# Minibinder substitutions against a glycosyl transferase family 1 protein

A histidine on one of the target's strands is the landmark of this site: four consecutive residues of the starting minibinder meet it through hydrogen bonds or packing. The target is a glycosyl transferase family 1 domain-containing protein from Pseudomonadota.

Target sequence: MAYHSNARDYALSHGARADQITVMHNTINEERIELMPKAEAQALVRGKHPEIGDRKIILFVGAVLAEKRIEVILEALDLMKRRDVVFVLVGDGEHLAAVRAACTGRDDVVLTGSIVEGVGPYFDAAEMYVLPGTGGLGINEAMAHRLPIVSGFADGSADDLVVDGENGFRLRENTPEELAKKMATILDTPGLTERMGERSRAMITGKFSFHEFINRIVNQLTRLAR

Starting binder, 86 residues: MRLRIILAALAYRDENGAPMYDLYVAIKDLDSPGHRTLDFFSYYDADEAQREALAARLRRFADEHGIERIVLESDDPDAVRAVLAR

The two are predicted to dock like this:
């Protein structure tokens, strides 16, 4: 079976049923993530989607569900009023039809659908990963690909993948205005994408190693078995 | 609270033919309707030694606490999905 982030999200949501999950902890073996130099990845992605042109890429990869709050990204783009940015959404899901309808008449969004092979270059081509909602595997994968993360507040999990100001920004008010401001900060501050992205990579290699993965499970089991 | 630990390993092969696994752990609340999942953990692209280490650690915990354990290794995603729903 061809493997990619959307397929993994699908297996998780259907195996555990999303409405029955209290806490979700996702990890990727970062040693198995294939990295591509940014310029090469950009050439590849822009070749597949010529409408992108020379614009900077803001990325989301994963199951397209209402809880991801994709529409907030679209509203933020409208507030930014930039011509040098494109939002690339990689994935499919129950909410995709609504997202597609919201994109009618826009030229700053690319909806790829599910990508079975070669999703890695999309991460490597991007400036940042954005998730105003919750859930999914994409944040972990984006961190492994050295991306800054701009995300909404975590759902109460002990596992907080975004450290505000370090590897990205946590949206406290979680409004389109706040998102637009944080995205603009990353786009307009020289070197910030690289600095926050390297921090993302460092965090995922240390914090979410296999040893720590086992420790988290055992710690949670210990709390629950009391 | 009565718990169940489900370990499911989705097996596949990398480009060199080496065994690889996507590892899933679900902790179930057996006292809830439909056995609600309290915690769900995933670790993608694990090797065989990692799969074995996780299985051994969970077995030890389950044995020590009298906790029910279900273990499945399969290359069929539908079988993995089904066991995680139990």
């Amino acid at each position: 079976m061809a493997y990619h982030s959307n397929a993994r999200d699908y297996a998780l949501s259907h195996g555990a049923r999303a409405d029955q999950i209290t806490v979700m902890h996702n990890t990727i073996n970062e040693e198995r993530i294939e990295l591509m130099p940014k310029a090469e990845a950009q050439a590849l992605v822009r070749g597949k989607h010529p409408e992108i042109g020379d614009r900077k890429i803001i990325l989301f990869v994963g199951a397209v569900l209402a809880e991801k709050r994709i529409e907030v990204i679209l509203e933020a783009l409208d507030l930014m009023k930039r011509r040098d940015v494109v939002f690339v959404l990689v994935g499919d899901g129950e909410h995709l039809a609504a997202v597609r309808a919201a994109c009618t008449g826009r030229d700053d969004v690319v909806l790829t659908g599910s990508i079975v092979e070669g999703v890695g270059p999309y991460f490597d081509a991007a400036e940042m990963y954005v998730l105003p909602g919750t859930g999914g595997l994409g944040i972990n994968e984006a961190m492994a690909h050295r991306l800054p993360i701009v995300s909404g507040f975590a759902d109460g999990s002990a596992d907080d993948l975004v450290v505000d100001g370090e590897n990205g920004f946590r949206l406290r008010e979680n409004t389109p205005e706040e998102l637009a401001k944080k995205m603009a900060t990353i786009l307009d501050t020289p070197g910030l994408t690289e600095r926050m992205g390297e921090r993302s990579r460092a965090m995922i290699t240390g914090k979410f190693s296999f040893h720590e993965f086992i420790n988290r499970i055992v710690n949670q089991l210990t709390r629950l078995a009391r | 609270m009565r718990l169940r630990i489900i370990l499911a390993a989705l097996a596949y092969r990398d480009e060199n033919g080496a065994p690889m696994y996507d590892l899933y752990v679900a902790i179930k609340d057996l006292d809830s309707p439909g056995h609600r999942t309290l915690d769900f953990f995933s670790y993608y692209d694990a090797d065989e030694a990692q799969r074995e280490a996780l299985a051994a650690r969970l077995r030890r915990f389950a044995d020590e606490h009298g906790i029910e354990r279900i273990v499945l290794e399969s290359d069929d995603p539908d079988a993995v999905r089904a066991v995680l729903a139990r």

All structures here are modeled, and the effects on binding are estimates that no experiment has tested. Each design modifies the reference, the best binder so far, and is compared with it.

## 1. Positions 36 and 44

The binder receives isoleucine in place of Arg36, a loop residue without lasting target contact, and phenylalanine in place of Tyr44. On strand 3, Tyr44 pairs with the backbone of target Thr27 and Asn29 and rests against Ile28 and Leu137. Predicted affinity falls sharply. No reliable pose emerges, and neither substitution can be blamed alone.

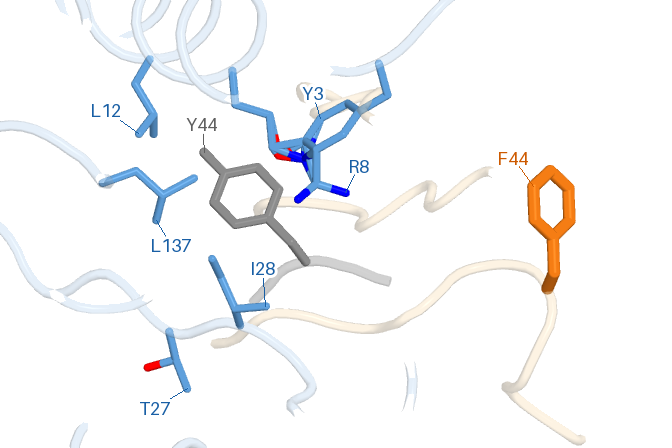
Phenylalanine (orange) in place of Tyr44 (gray), overlaid on the earlier pose, with target Thr27, Ile28 and Leu137 (blue). Dashes in these pictures mark polar contacts in a single prediction; the text goes by what most predictions agree on, which may be fewer bonds.

## 2. Positions 12 and 37

This design has glutamate in place of Tyr12 on strand 1 and arginine in place of Thr37 on strand 3, where neither original residue consistently touches the target. It is a much poorer predicted binder. Its placement is uncertain, and the contacts offer no explanation.

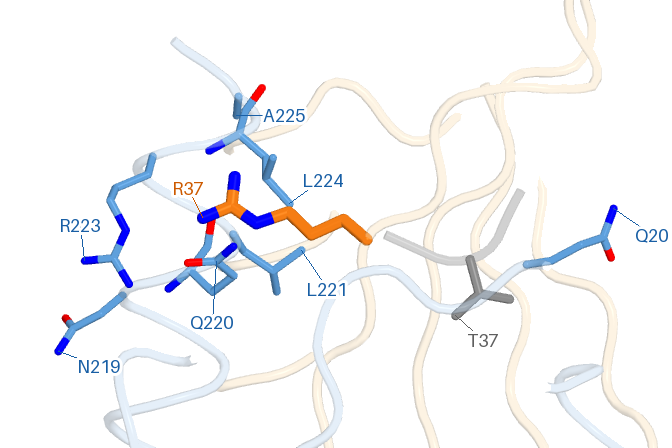
Arginine in place of Thr37, overlaid on the earlier pose, with target Gln220, Arg223 and Leu224.

## 3. Position 42

Strand 3 takes methionine in place of Ser42, which pairs with target His25 and Thr27 and hydrogen-bonds to Asn26. Predicted affinity is about unchanged. In a shifted pose, Met42 pairs with target Thr22 and Met24 and contacts Ala7 and Val23, suggesting that the strand can adopt another register. The reference stays.

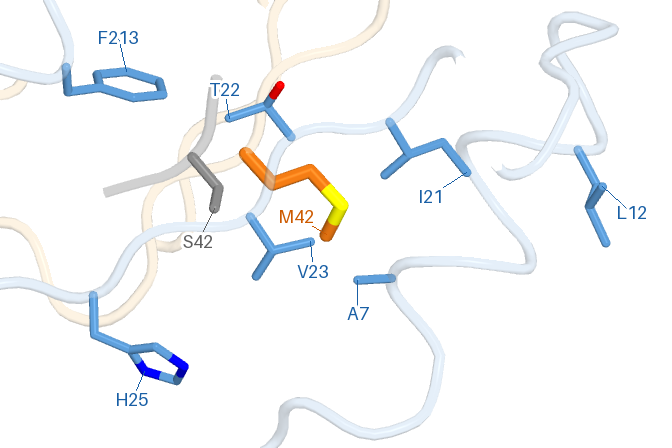
Methionine in place of Ser42, with target Ala7, Thr22, Val23 and His25.

## 4. Position 44

With alanine in place of Tyr44, a methyl group replaces the ring lying against target Ile28 and Leu137. The substitution is predicted to be harmless, but is not kept. The binder moves, bringing Ala44 to target Tyr3 and binder Arg81 to target Tyr10, which may compensate for the ring.

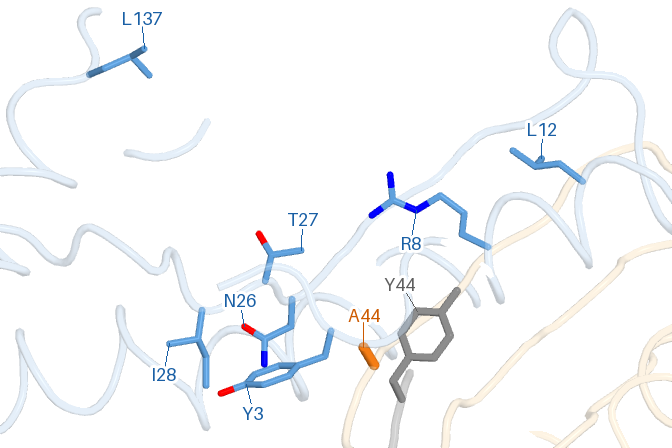
Alanine in place of Tyr44, with target Tyr3, Ile28 and Leu137.

## 5. Position 5

Strand 1 carries proline in place of Ile5, which contacts target Leu221. This is expected to reduce affinity greatly, and no dependable pose results. Proline lacks a backbone NH and fits strands poorly, so it may disturb both the binder's sheet and its hydrophobic packing.

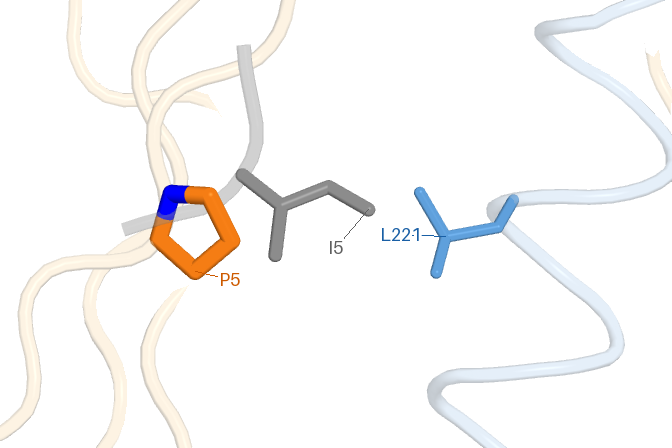
Proline in place of Ile5, overlaid on the earlier pose, with target Leu221.

## 6. Position 61

Helix 1 takes histidine in place of Phe61, whose ring covers target Val218, Leu221 and Thr222. Predicted affinity falls steeply, and the binder cannot be placed with confidence. The smaller, more polar ring probably suits this largely nonpolar helix face less well.

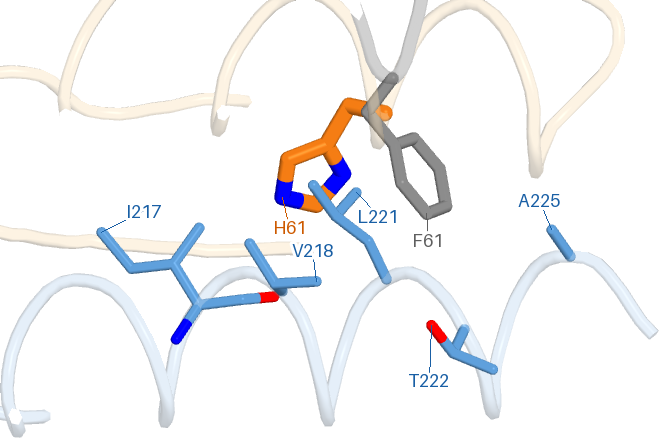
Histidine in place of Phe61, overlaid on the earlier pose, with target Val218, Leu221 and Thr222.

## 7. Positions 43 and 84

Leucine in place of Tyr43 on strand 3 accompanies threonine in place of Leu84 on helix 2. Tyr43 touches target Thr27, Asn29, Phe210 and Phe213, while Leu84 has no regular target partner. Predicted affinity holds level, and the reference stays. In a shifted pose, Leu43 still meets both target phenylalanines and Thr84 reaches target Met1. Position 43 apparently accepts an aliphatic side chain.

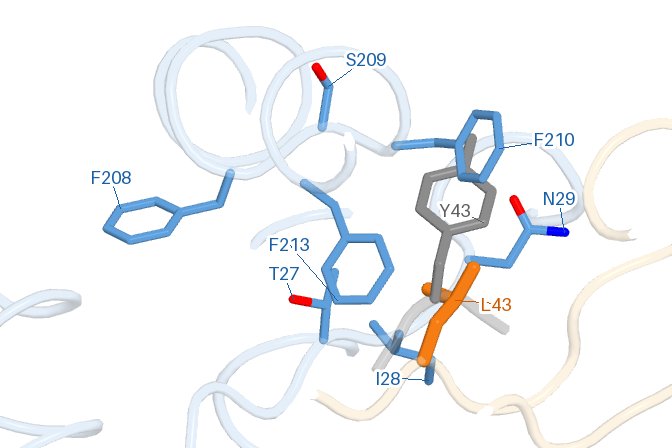
Leucine in place of Tyr43, with target Thr27, Ile28, Phe210 and Phe213.

## 8. Position 3

On strand 1, threonine stands in place of Leu3, which lies against target Leu224 and Ala225. The result is a far poorer predicted binder with no trustworthy pose. A shorter, hydroxyl-bearing side chain likely covers this nonpolar patch inadequately.

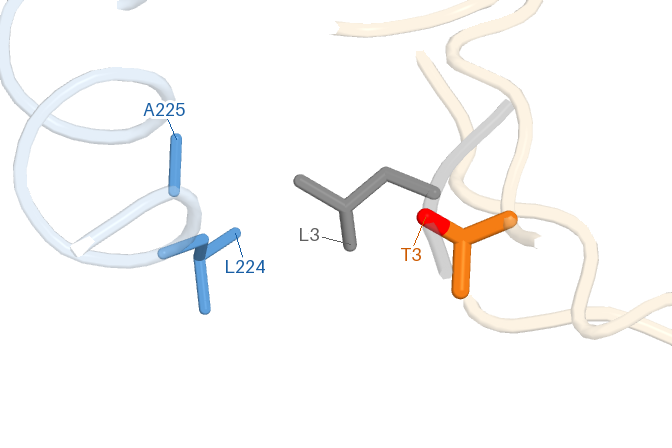
Threonine in place of Leu3, overlaid on the earlier pose, with target Leu224 and Ala225.

## 9. Positions 20 and 44

This design combines arginine in place of Met20, a strand 2 residue touching target Arg32, with serine in place of Tyr44, the neighbor of target Ile28 and Leu137. The pair is predicted to be very harmful, and the pose is unresolved. Repulsion between the arginines is plausible, given that alanine is tolerated at position 44, but neither substitution is tested alone.

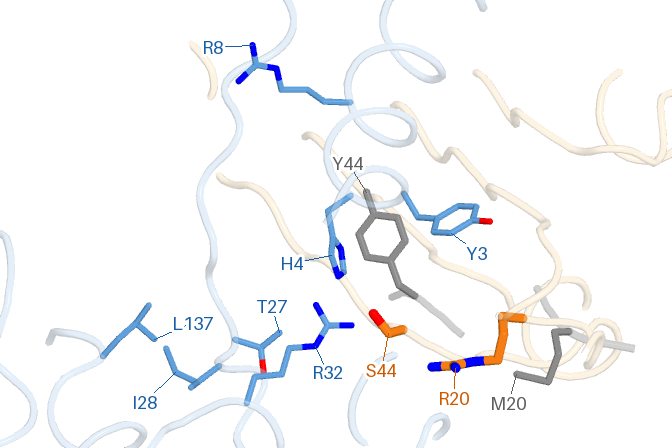
Serine in place of Tyr44 and arginine in place of Met20, with target Ile28, Arg32 and Leu137.

## 10. Positions 40 and 43

Strand 3 takes methionine in place of Phe40, a backbone partner of target His25, and phenylalanine in place of Tyr43, beside target Phe210 and Phe213. Predicted affinity rises, and this design becomes the reference.

As the pose shifts, Met40 pairs with target Val23 and His25 and leans on Met24, while Phe43 adds target Ile28 to the tyrosine's contacts. Binder Arg81 reaches target Tyr10, though binder Asp47 nears the like-charged target Glu31. A flexible methionine may ease strand pairing, and a ring without a hydroxyl may suit the aromatic patch, but their contributions cannot be separated.

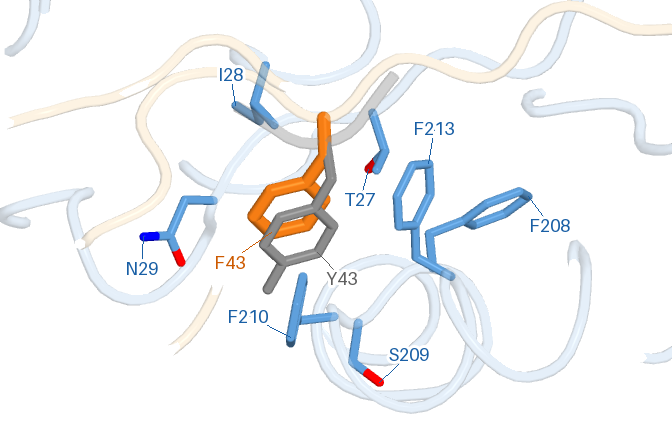
Phenylalanine in place of Tyr43, with target Ile28, Phe210 and Phe213.

## 11. Position 29

Strand 2 has asparagine in place of Asp29, which makes no sustained target contact. This is a better predicted binder and becomes the reference, retaining Met40 and Phe43. The new asparagine also lacks a target partner, but binder Tyr24 and Met40 gain contact with target Ala7, and binder Tyr44 hydrogen-bonds to the backbone of target Ser5. Removing the charge presumably acts indirectly.

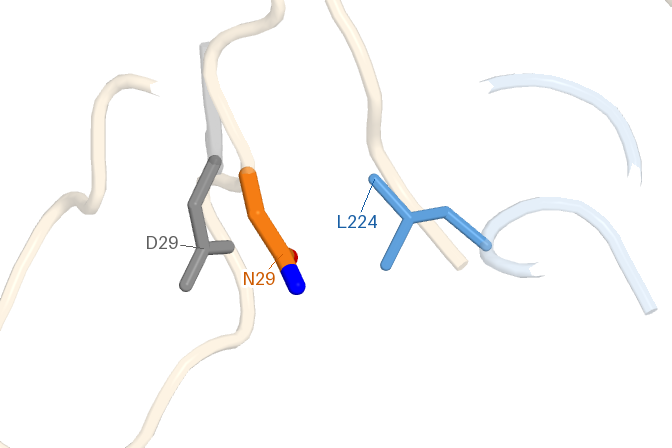
Asparagine in place of Asp29, with target Leu224.

## 12. Position 40

The substitution is tyrosine in place of Met40, which in this reference touches target Ala7 and Ala11 and pairs with Thr22 and Met24. Predicted affinity falls a long way. Tyr40 meets target Leu12 without that backbone pairing, and binder Tyr44 loses its bond to target Ser5. A rigid, bulky ring may fit poorly beside the alanines.

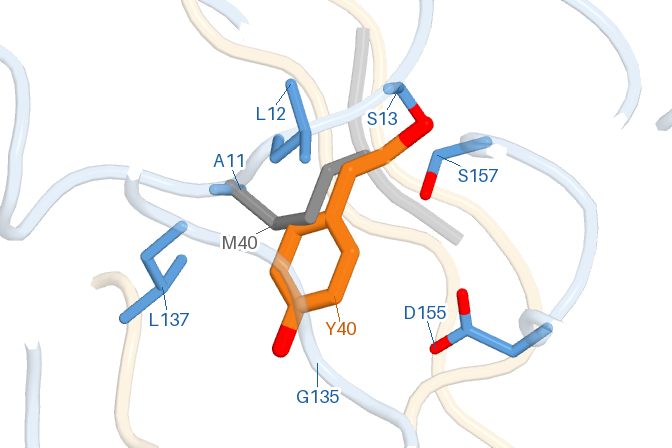
Tyrosine in place of Met40, with the old binder overlaid on the new pose, near target Ala11 and Leu12.

## 13. Position 47

A binder loop takes threonine in place of Asp47, which only grazes target Asn29. The substitution is predicted to be harmless and is not carried forward. Thr47 remains just as peripheral. Binder Asp22 gains a salt bridge to target Arg8, perhaps offsetting lost contacts with target Ala7 and Ser5.

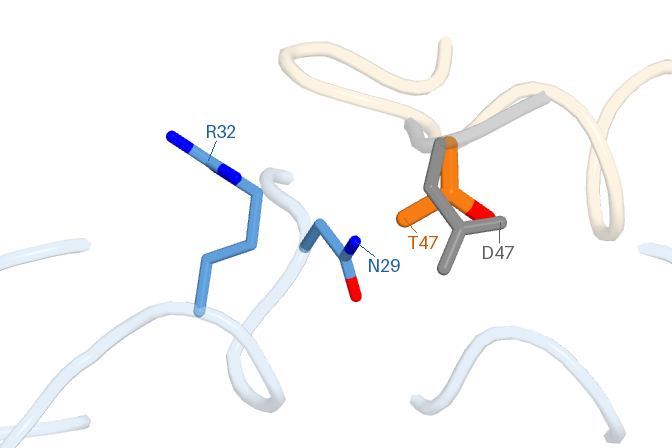
Threonine in place of Asp47, with target Asn29 and Arg32.

## 14. Positions 39 and 41

Strand 3 receives serine in place of Asp39 and isoleucine in place of Phe41. Asp39 hydrogen-bonds to target Gln220, and Phe41 nestles among target Met24, His25, Phe213, Arg216, Ile217 and Gln220. Together the substitutions are expected to reduce affinity severely. No convincing pose remains. Serine may be too short for the hydrogen bond, isoleucine may underfill the ring's space, or both.

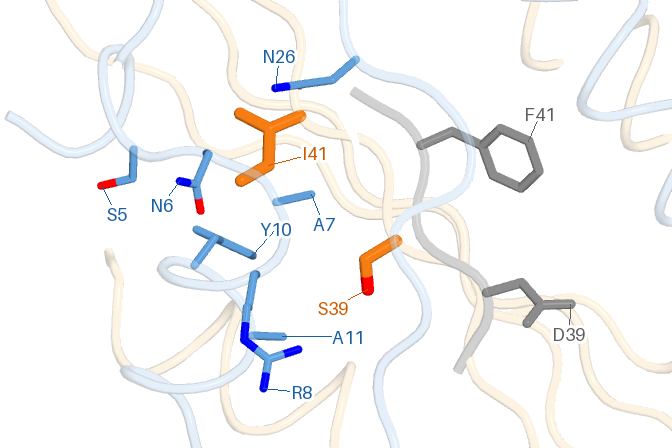
Isoleucine in place of Phe41 and serine in place of Asp39, overlaid on the earlier pose, with target Ala7, Tyr10 and Asn26.

## 15. Position 69

Strand 4 carries leucine in place of Arg69, which has no persistent target contact. Predicted affinity scarcely moves, so the reference stays. Leu69 does not engage the target either, and gains and losses elsewhere appear to balance.

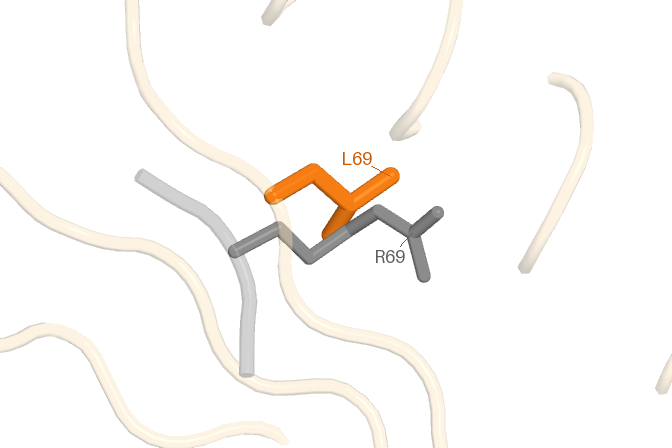
Leucine in place of Arg69, with no target residue close enough to draw.

## 16. Position 10

Here methionine sits in place of Leu10, a strand 1 residue without a stable target partner. The design is a much poorer predicted binder. Met10 has no such partner either, yet the pose moves, and binder Asp14 and Met20 both lose target Arg32. Altered packing within the binder may be responsible.

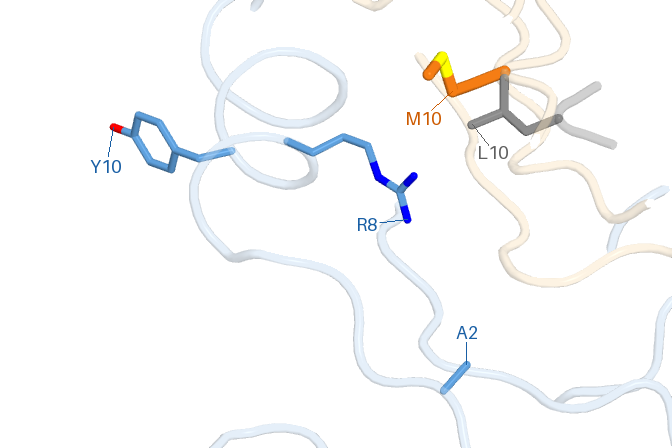
Methionine in place of Leu10, with target Ala2, Arg8 and Tyr10.

## 17. Positions 35 and 42

Glycine in place of His35, a loop residue brushing target Arg17 and Asp19, joins glycine in place of Ser42, which bonds to target His25, Asn26 and Thr27. Predicted affinity falls. Gly35 skims target Gln20, and Gly42 keeps all three partners through its backbone. The contacts explain little, though added flexibility could make binding costlier.

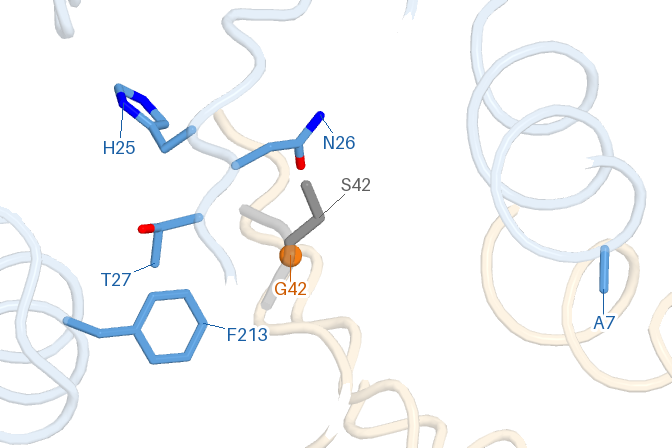
Glycine in place of Ser42, with target His25, Asn26 and Thr27.

## What this target wants from a binder

Design 11 is the best overall and a far better predicted binder than the start. It carries asparagine in place of Asp29, methionine in place of Phe40 and phenylalanine in place of Tyr43.

Final binder: MRLRIILAALAYRDENGAPMYDLYVAIKNLDSPGHRTLDMFSFYDADEAQREALAARLRRFADEHGIERIVLESDDPDAVRAVLAR

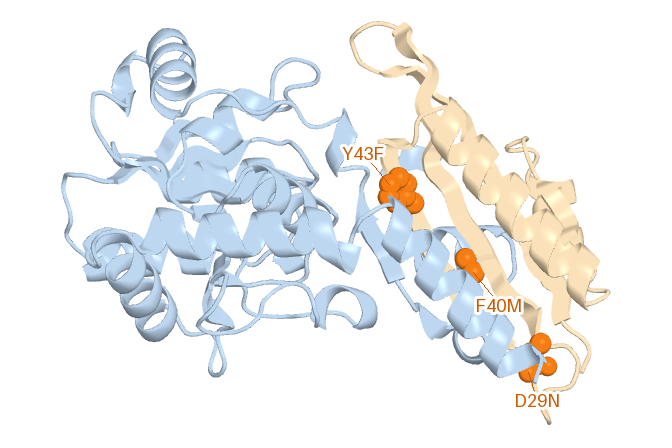
The final complex, with the target pale blue, the binder pale orange and the substituted side chains as orange spheres.

The predictions favor a binder whose strand 3 pairs along the target backbone from Gln20 to Asn29. On that strand, they favor flexible, nonpolar Met40 beside target Ala7 and Ala11, together with hydrophobic Phe43 against target Phe210 and Phe213. They also support keeping the combination of hydrogen-bonding Asp39 and aromatic Phe41. Binder Leu3, Ile5 and Phe61 supply nonpolar cover for the target helix from Val218 to Ala225, while binder Asp14 and Met20 hold target Arg32. At binder position 29, neutral asparagine is preferred to aspartate.

The predictions argue against proline at binder position 5, smaller polar residues at 3 or 61, and tyrosine at 40. Less certainly, they disfavor positive charge facing target Arg32 and added glycines in or near the pairing strand. Even a residue without target contacts, such as binder Leu10, can be costly to change in these models.